Biochemist: The target is a cupin domain-containing protein from Vibrio.

Its sequence is: MNLFYEADNHPWEYLGNGLKRKVVSLTKDLMAVHLCFDKGAVGAVYDHTVQEQIGYVVKGSFEVEVDGNKQILNAGDAFMAHRHLEKGAKSLEHDSVLLDLVNPH

The starting nanobody is: EVQLVESGGGLVQPGGSLRLSCAASGGTFSGFVMGWFRQAPGKEREFVAAISSSSGYSAYADSVKGRFTISADNSKNTAYLQMNSLKPEDTAVYYCAKWRNTYSADWGQGTLVTVSS

Structure prediction before any mutation:
Amino acid sequence: MNLFYEADNHPWEYLGNGLKRKVVSLTKDLMAVHLCFDKGAVGAVYDHTVQEQIGYVVKGSFEVEVDGNKQILNAGDAFMAHRHLEKGAKSLEHDSVLLDLVNPH
Amino acid sequence: EVQLVESGGGLVQPGGSLRLSCAASGGTFSGFVMGWFRQAPGKEREFVAAISSSSGYSAYADSVKGRFTISADNSKNTAYLQMNSLKPEDTAVYYCAKWRNTYSADWGQGTLVTVSS
């Protein structure tokens, strides 16, 4: 039952440290998550198992670092990362939102 | 810091069953995403199954669908993998994973499952 995602039907999972998420999709090939950040919250990634990732800024703004390169991303912007690249995102505005798409490998 | 305590592995004959457990320590959570990967000697680690305890979504590799069932107990911060109709090709070290977000996971130490006649 993964054909449609209606956000109001999905509970928030509170991750601590100013982060919460809603799971949008979970299949053998794709995990999709709507991440919401308090201002200043950091969603650093340190994971040798993630193969490919797209992070799309839905709302607000982030300072994003990928492989040592920092850039400010606003709504409509995205970052892409291949396996083994270090990456992180710091929210610059309250209730900033990333849509994260990864394969769970 | 999250610690995953895995249990339930062992030696079993083909057609047998085992149940793996993975208990996460460290705090109160409103939900989790956990799963298992496995790695046979000389092979890449491969996805087995995952569950989102809050959404009820679960996913399985094609090779285990219909034989394995993943479940979750939020009150114990624990996921279970019921493995039925085991085959020799299921022999591997099974690693529990708990995703902190979409792309960052904590890993267990691994549990050996051997299916041998």

Structural biologist: The structures and binding effects are all predictions, not measurements, and may be mistaken.

Biochemist: What do S55R and S58F do in the first trial?

Structural biologist: Predicted binding is much weaker. Both sit in the binder's CDR2 loop, where S55 grazes target H10 and V23, and S58 grazes target L26. Larger side chains might crowd that surface, but the variant cannot be placed reliably, so its contacts are unknown.

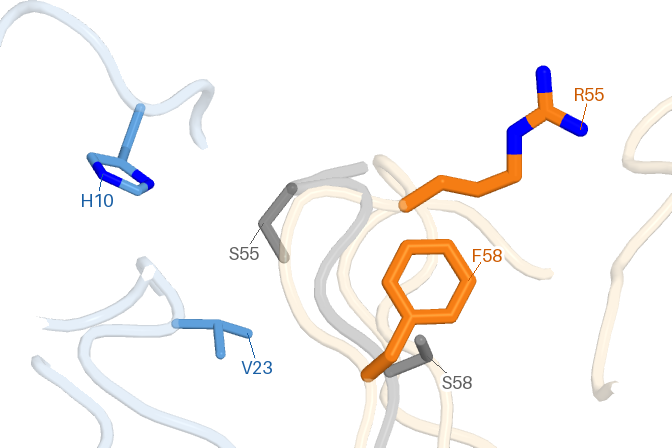
S55R and S58F are overlaid on the earlier pose near target H10 and V23, with old side chains gray, new ones orange and target residues blue. Dashes in these pictures mark polar contacts in a single prediction; only those that persist from model to model count as bonds in the text.

Biochemist: What about F29R with I51F?

Structural biologist: The pair is predicted to be very harmful. F29 in CDR1 has no consistent target contact, and I51 in CDR2 only brushes target L26. Such marginal contacts don't explain why the variant lacks a convincing binding position.

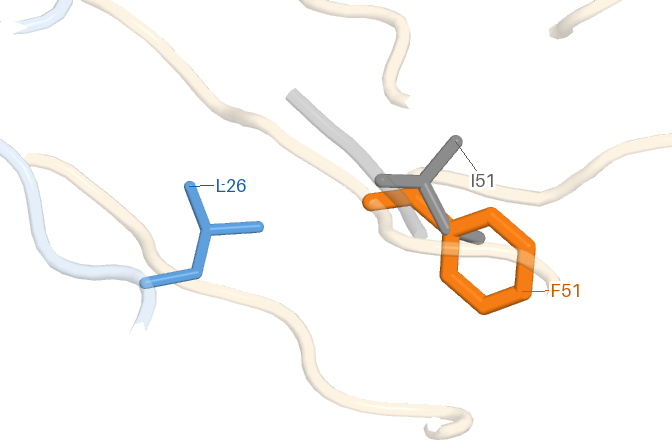
I51F is shown beside target L26.

Biochemist: And F32Y with S104T?

Structural biologist: They are predicted to diminish binding sharply. F32 in CDR1 lightly touches target E13 and R21, while S104 in CDR3 rests against target D47. The additions are small, a hydroxyl and a methyl, yet the complex becomes uncertain. Either could be responsible.

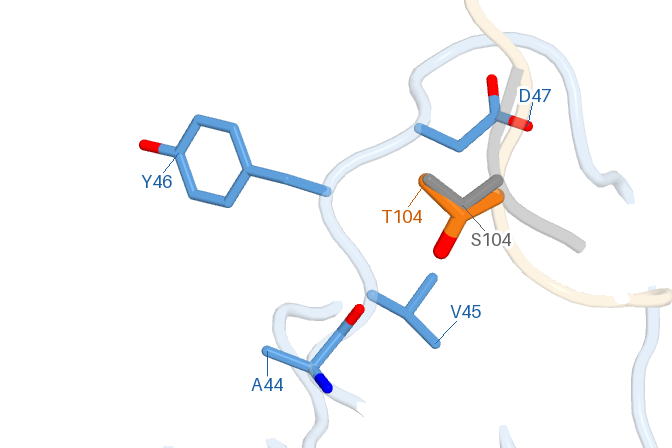
S104T is overlaid on the earlier pose near target V45, Y46 and D47.

Biochemist: How do S52T, S55N, R100K and S104Y fare together?

Structural biologist: Predicted binding is far weaker, with no dependable placement. Binder S52 and S104 originally lie against target V23 and D47, respectively, while binder S55 and R100 make only glancing contacts. Enlarging the closely fitted serines may be costly, but this trial isolates neither.

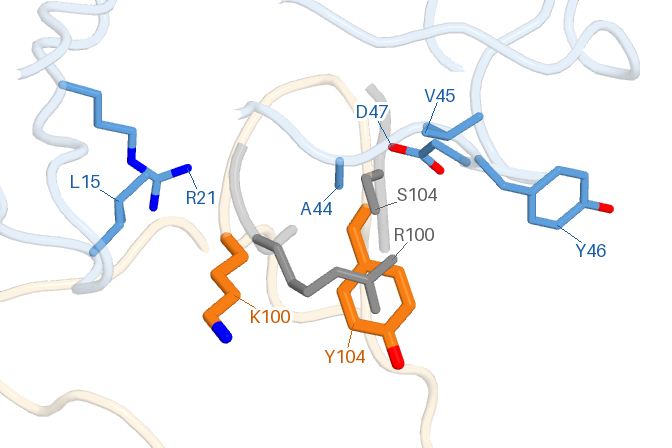
S104Y and R100K appear with target L15, R21, Y46 and D47.

Biochemist: What happens with G31T, S55R, N101G and T102A?

Structural biologist: Predicted binding is stronger, and this becomes the parent sequence on which further substitutions are made. In CDR1, G31 hardly reaches target E13, whereas threonine packs against it and forms a hydrogen bond. Binder F32 gains a backbone hydrogen bond to that glutamate too. In CDR2, R55 turns serine's faint contacts into packing against target H10 and V23, with hydrogen bonds to H10 and the V23 backbone. Arginine's reach and hydrogen-bond donors plausibly suit this patch, so its earlier result may reflect S58F or the surrounding sequence.

In CDR3, position 101 stays peripheral. A102 loses threonine's hydrogen bond to target D100 but still sits against target M31, V33, D100 and V102, a largely nonpolar patch suited to a methyl group. Binder S30 loses its bond to target Y14. The credit belongs to the combination.

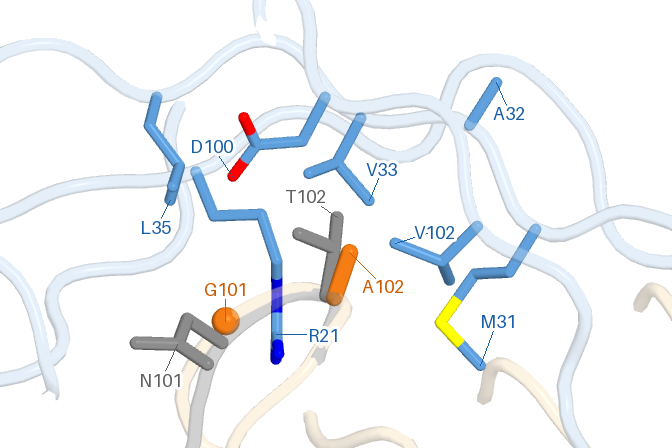
T102A and N101G are shown with target R21, M31, V33, D100 and V102.

Biochemist: What do I51M and Y103R do to that parent sequence?

Structural biologist: They are predicted to be very harmful. Binder I51 only skims target L26, but Y103 in CDR3 lies against target A44, V45, V50, Q53 and D100 and hydrogen-bonds to the A44 backbone. A flexible, charged arginine may replace that ring poorly, though there is no reliable complex to inspect.

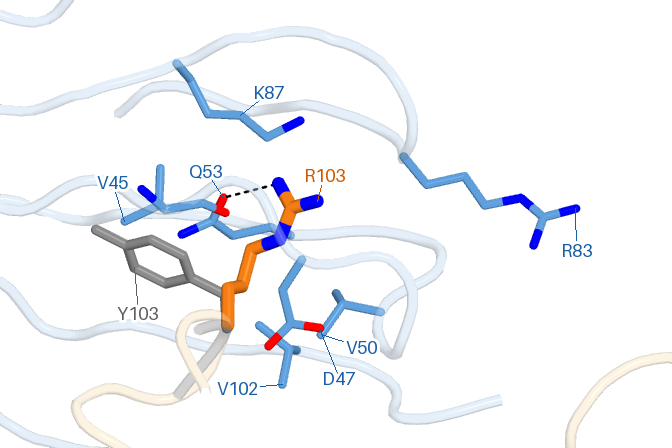
Y103R appears among target V45, D47, V50 and Q53.

Biochemist: And S52A with S54A?

Structural biologist: Predicted binding is much weaker, and the binder's position becomes unclear. These CDR2 serines sit against target V23 and E13, respectively. Alanine removes their hydroxyls, suggesting that at least one supports the interface or the loop's shape.

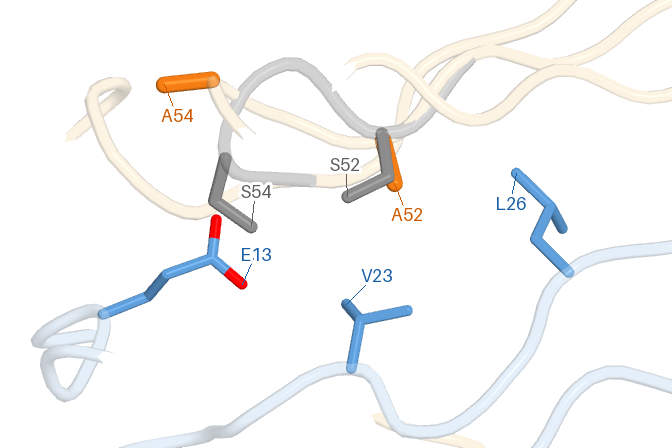
S52A and S54A are overlaid on the earlier pose beside target E13, V23 and L26.

Biochemist: What comes of F29S and Y57L?

Structural biologist: They are predicted to boost binding, and both enter the parent sequence. Binder S29 lightly touches target E13 and Y14, where phenylalanine has no steady contact. In CDR2, L57 keeps tyrosine's packing against target S25 and L26 while giving up contact with target M1 and a hydrogen bond to the N2 backbone. A smaller hydrophobe seems sufficient there. Elsewhere, binder R55 and framework R45 gain hydrogen bonds to the backbones of target V24 and H48, respectively, so the benefit may be partly indirect.

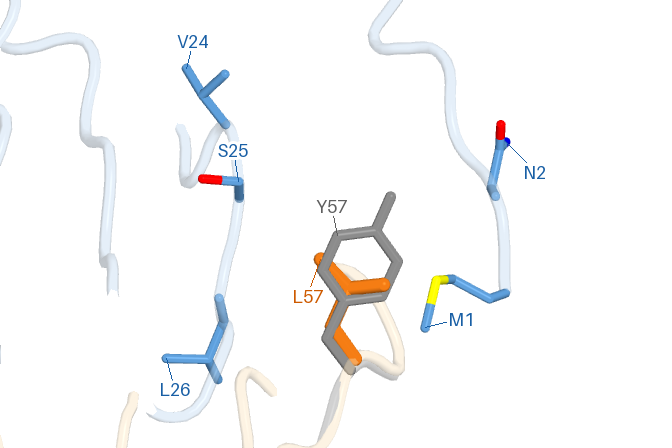
Y57L is shown with target M1, N2, S25 and L26.

Biochemist: How about T31R and R55K?

Structural biologist: Predicted binding is far weaker, with no trustworthy arrangement. The substitutions replace the binder threonine bonded to target E13 and the arginine bonded to target H10 and the V23 and V24 backbones. Lysine keeps the charge but lacks arginine's flat array of donors, and R31 may be too long. Geometry may matter more than charge here.

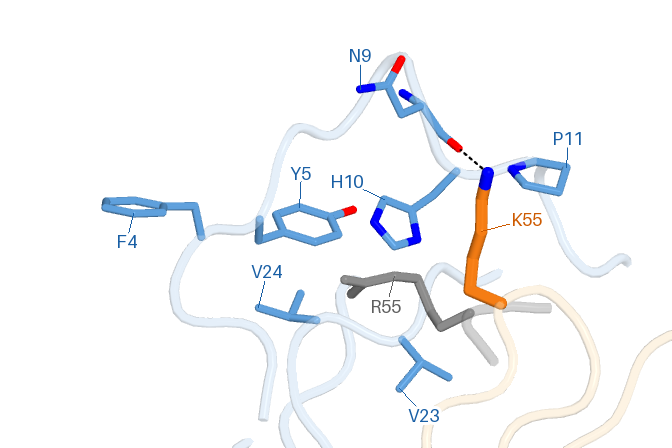
R55K appears near target H10, V23 and V24.

Biochemist: What about I51Y, A59L, R100W and A102V?

Structural biologist: The set is predicted to diminish binding greatly. Binder A59 fits against target L26 and T27, and binder A102 against target V33, D100 and V102. The backbone of binder R100 bonds to target R21, while I51 remains at the interface's edge. Every replacement adds bulk, so crowding is plausible, but the new contacts are unresolved.

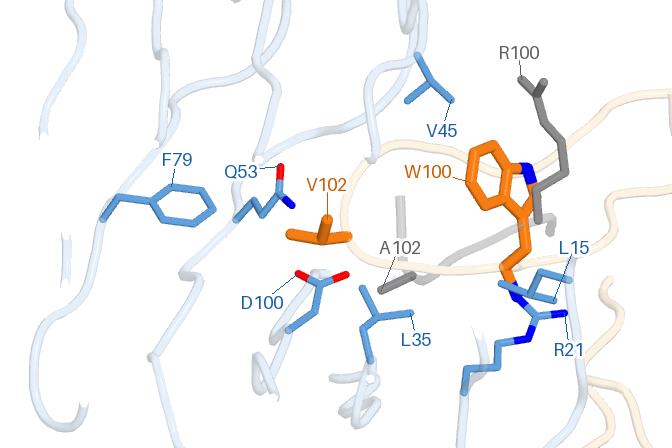
A102V and R100W are shown with target L15, R21, L35 and D100.

Biochemist: And V33Q with S58F?

Structural biologist: That pair is predicted to be very harmful, leaving no clear binding position. V33 in CDR1 brushes target E13, R21, V23 and M31, and a longer, polar glutamine may fit badly. S58F also accompanies a loss in the first trial, so it is an equally reasonable suspect.

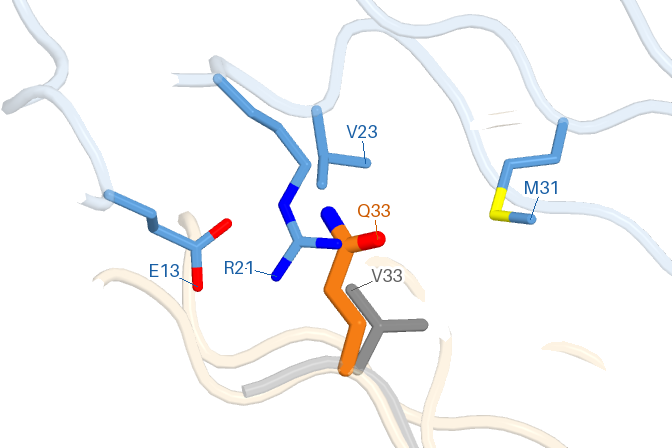
V33Q is overlaid on the earlier pose near target E13, R21, V23 and M31.

Biochemist: What if S58F comes with W99Y?

Structural biologist: Predicted binding is weaker. Binder F58 still only grazes target L26. In CDR3, Y99 preserves tryptophan's packing against target M31 and its backbone hydrogen bond to target R21. The losses lie elsewhere: binder F32, R45 and R100 lose hydrogen bonds to target E13, H48 and R21, respectively, perhaps through a shift in how the binder sits.

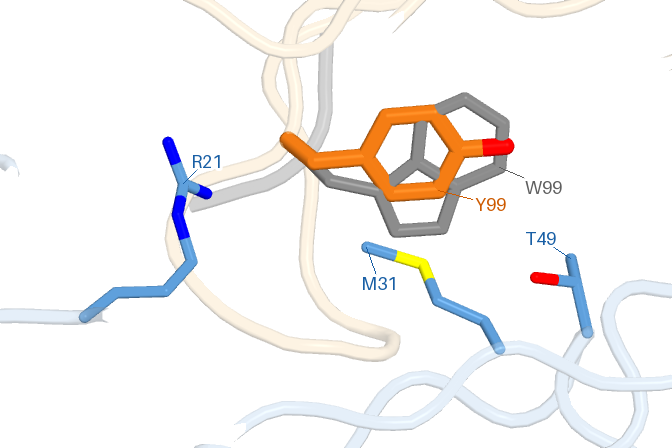
W99Y appears beside target R21, M31 and T49.

Biochemist: How do S52M and A102L fare?

Structural biologist: Predicted binding is much weaker, and no credible complex emerges. Binder S52 sits against target V23, and binder A102 against the patch around target V33. As with the earlier enlargements at these positions, there may simply be too little room.

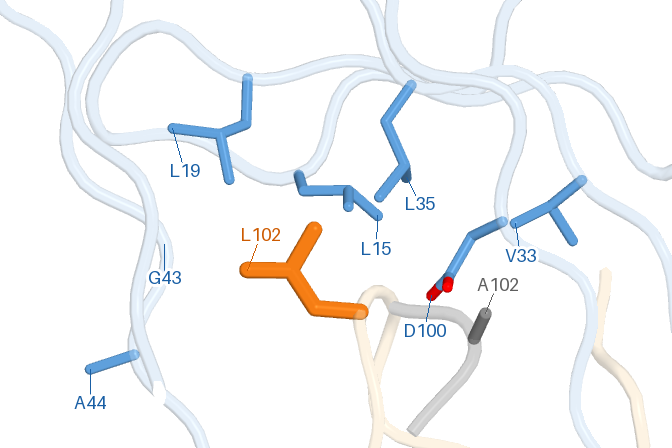
A102L is shown among target L15, V33, L35 and D100.

Biochemist: What do R55Y, A59L, R100N and A105G do?

Structural biologist: Together they are predicted to diminish binding severely. Tyrosine cannot reproduce binder R55's spread of hydrogen bonds, and L59 may crowd target L26 and T27. Binder R100 and A105 bond through their backbones to target R21 and D47, so replacing them might alter CDR3's shape. With the placement uncertain, these remain guesses.

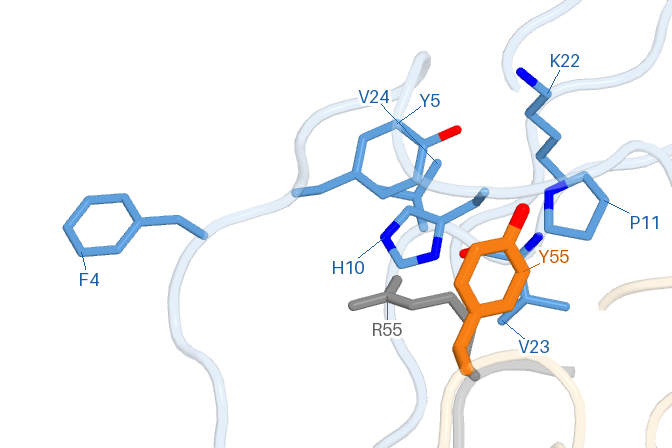
R55Y is overlaid on the earlier pose near target H10, V23 and V24.

Biochemist: And L57F with Y103V?

Structural biologist: They are predicted to be harmless but no real help, so the parent sequence stays. Binder F57 covers target S25 and L26 as leucine does. Binder V103 keeps contact with target V45 and Q53, trading A44 and D100 for V50. Both positions apparently accept another hydrophobic side chain, at least in this pairing.

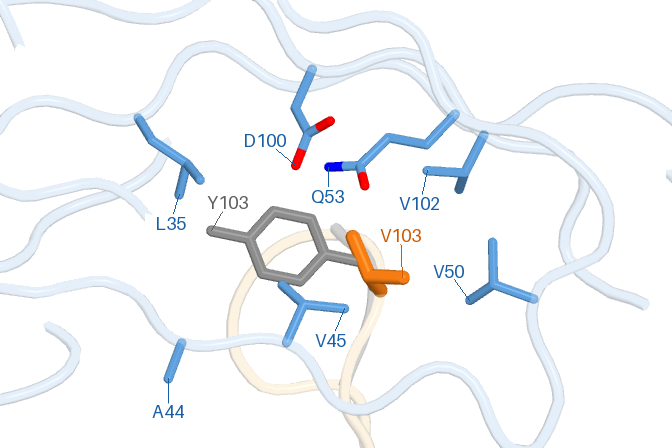
Y103V appears with target V45, V50, Q53 and D100.

Biochemist: What happens with S52T and R55I?

Structural biologist: Predicted binding is weaker. Binder T52 retains the contact with target V23, but I55 only skims target H10 and V23, and its side chain cannot hydrogen-bond. Losing arginine's bonds is a likely cause, although threonine may contribute.

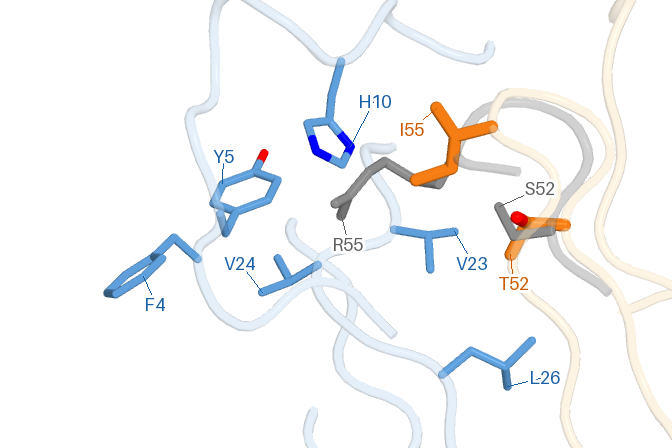
R55I and S52T are shown beside target H10, V23, V24 and L26.

Biochemist: What about S29R, I51T, S52V and G101A?

Structural biologist: They are predicted to be very harmful. Locally, little changes: binder V52 still meets target V23, T51 and A101 stay marginal, and R29 loses serine's faint contacts. However, binder T31, F32 and S54 all lose hydrogen bonds to target E13, suggesting that the combination disturbs the loops around that glutamate.

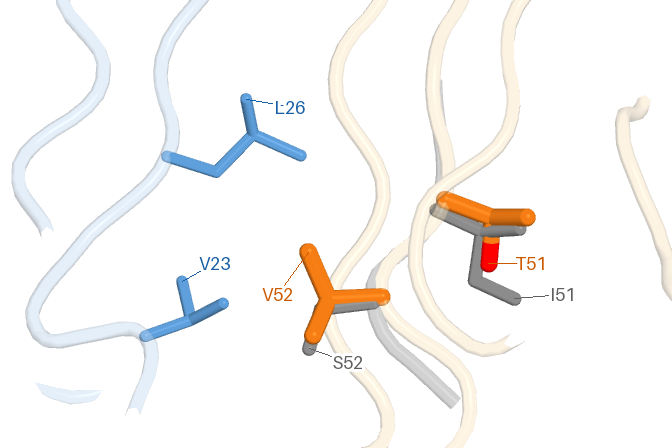
S52V and I51T appear with target V23 and L26.

Biochemist: How does W99Y fare with S104T?

Structural biologist: The pair is predicted to be helpful and joins the parent sequence. Binder Y99 keeps the contacts with target R21 and M31. Where S104 simply rests against target D47, T104 hydrogen-bonds to it through both backbone and side chain, perhaps because branching orients the hydroxyl. Binder R100 trades its bond to target R21 for packing and a hydrogen bond at target L15. Each substitution appears earlier in a losing pair, so partners or sequence background seem to matter.

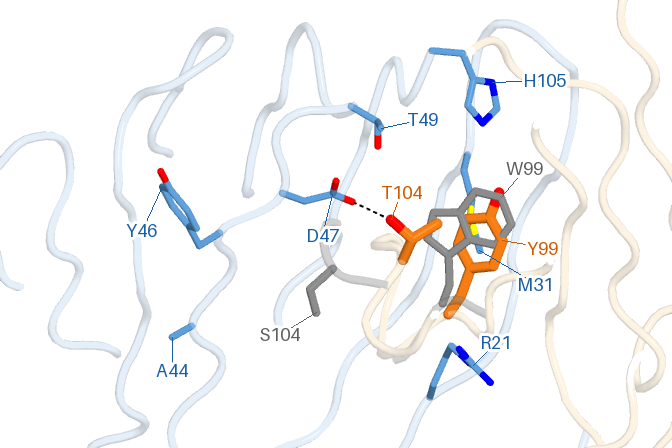
W99Y and S104T are shown with target R21, M31 and D47.

Biochemist: And Y99S with Y103D?

Structural biologist: Predicted binding is far weaker, without a reliable placement. Binder Y99 covers target M31, while Y103 lies against target V45, V50 and V102 and hydrogen-bonds to target Q53 and D100. Both rings disappear, and aspartate would bring negative charge near target D100. Lost packing and repulsion could both contribute.

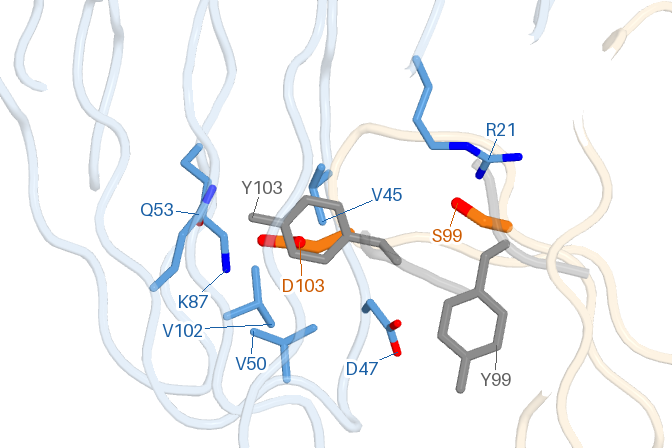
Y103D and Y99S are overlaid on the earlier pose near target R21, V45, V50 and Q53.

Biochemist: Which design comes out best overall?

Structural biologist: The one carrying F29S, G31T, S55R, Y57L, W99Y, N101G, T102A and S104T. Its predicted binding is much stronger than the starting nanobody's, with moderate confidence in the modelled interface.

Its sequence is: EVQLVESGGGLVQPGGSLRLSCAASGGTSSTFVMGWFRQAPGKEREFVAAISSSRGLSAYADSVKGRFTISADNSKNTAYLQMNSLKPEDTAVYYCAKYRGAYTADWGQGTLVTVSS

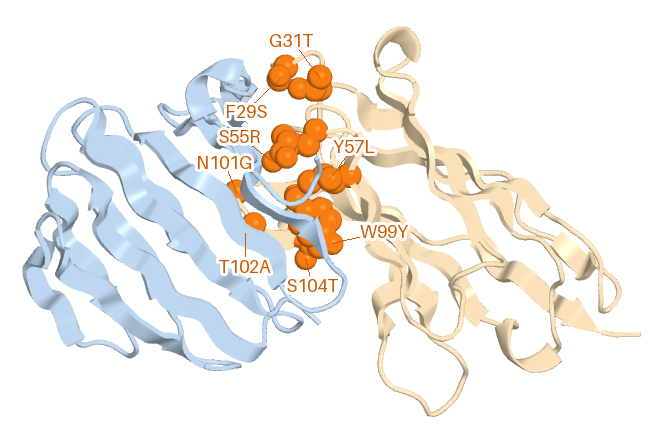
The final complex shows the target in pale blue and the binder in pale orange, with side chains that differ from the start as orange spheres.

Biochemist: So what does this target want from a binder?

Structural biologist: The predictions favor hydrophobic packing flanked by well-placed hydrogen bonds, though each preference is inferred from combined substitutions. In CDR1 and CDR2, that means threonine at 31 and serine at 54 beside target E13, serine at 52 against target V23, and arginine at 55 reaching the target's V23 and V24 backbones. A hydrophobe at 57 and alanine at 59 cover target L26, while framework D62 forms a salt bridge with target K28.

In CDR3, they favor an aromatic at 99 against target M31, a small residue at 102 against target V33, tyrosine or valine at 103 against target V45 and V50, and threonine at 104 bonding to target D47. They argue against extra bulk at binder positions 52, 58, 59 and 102, charge at 103, and replacing I51 or R55.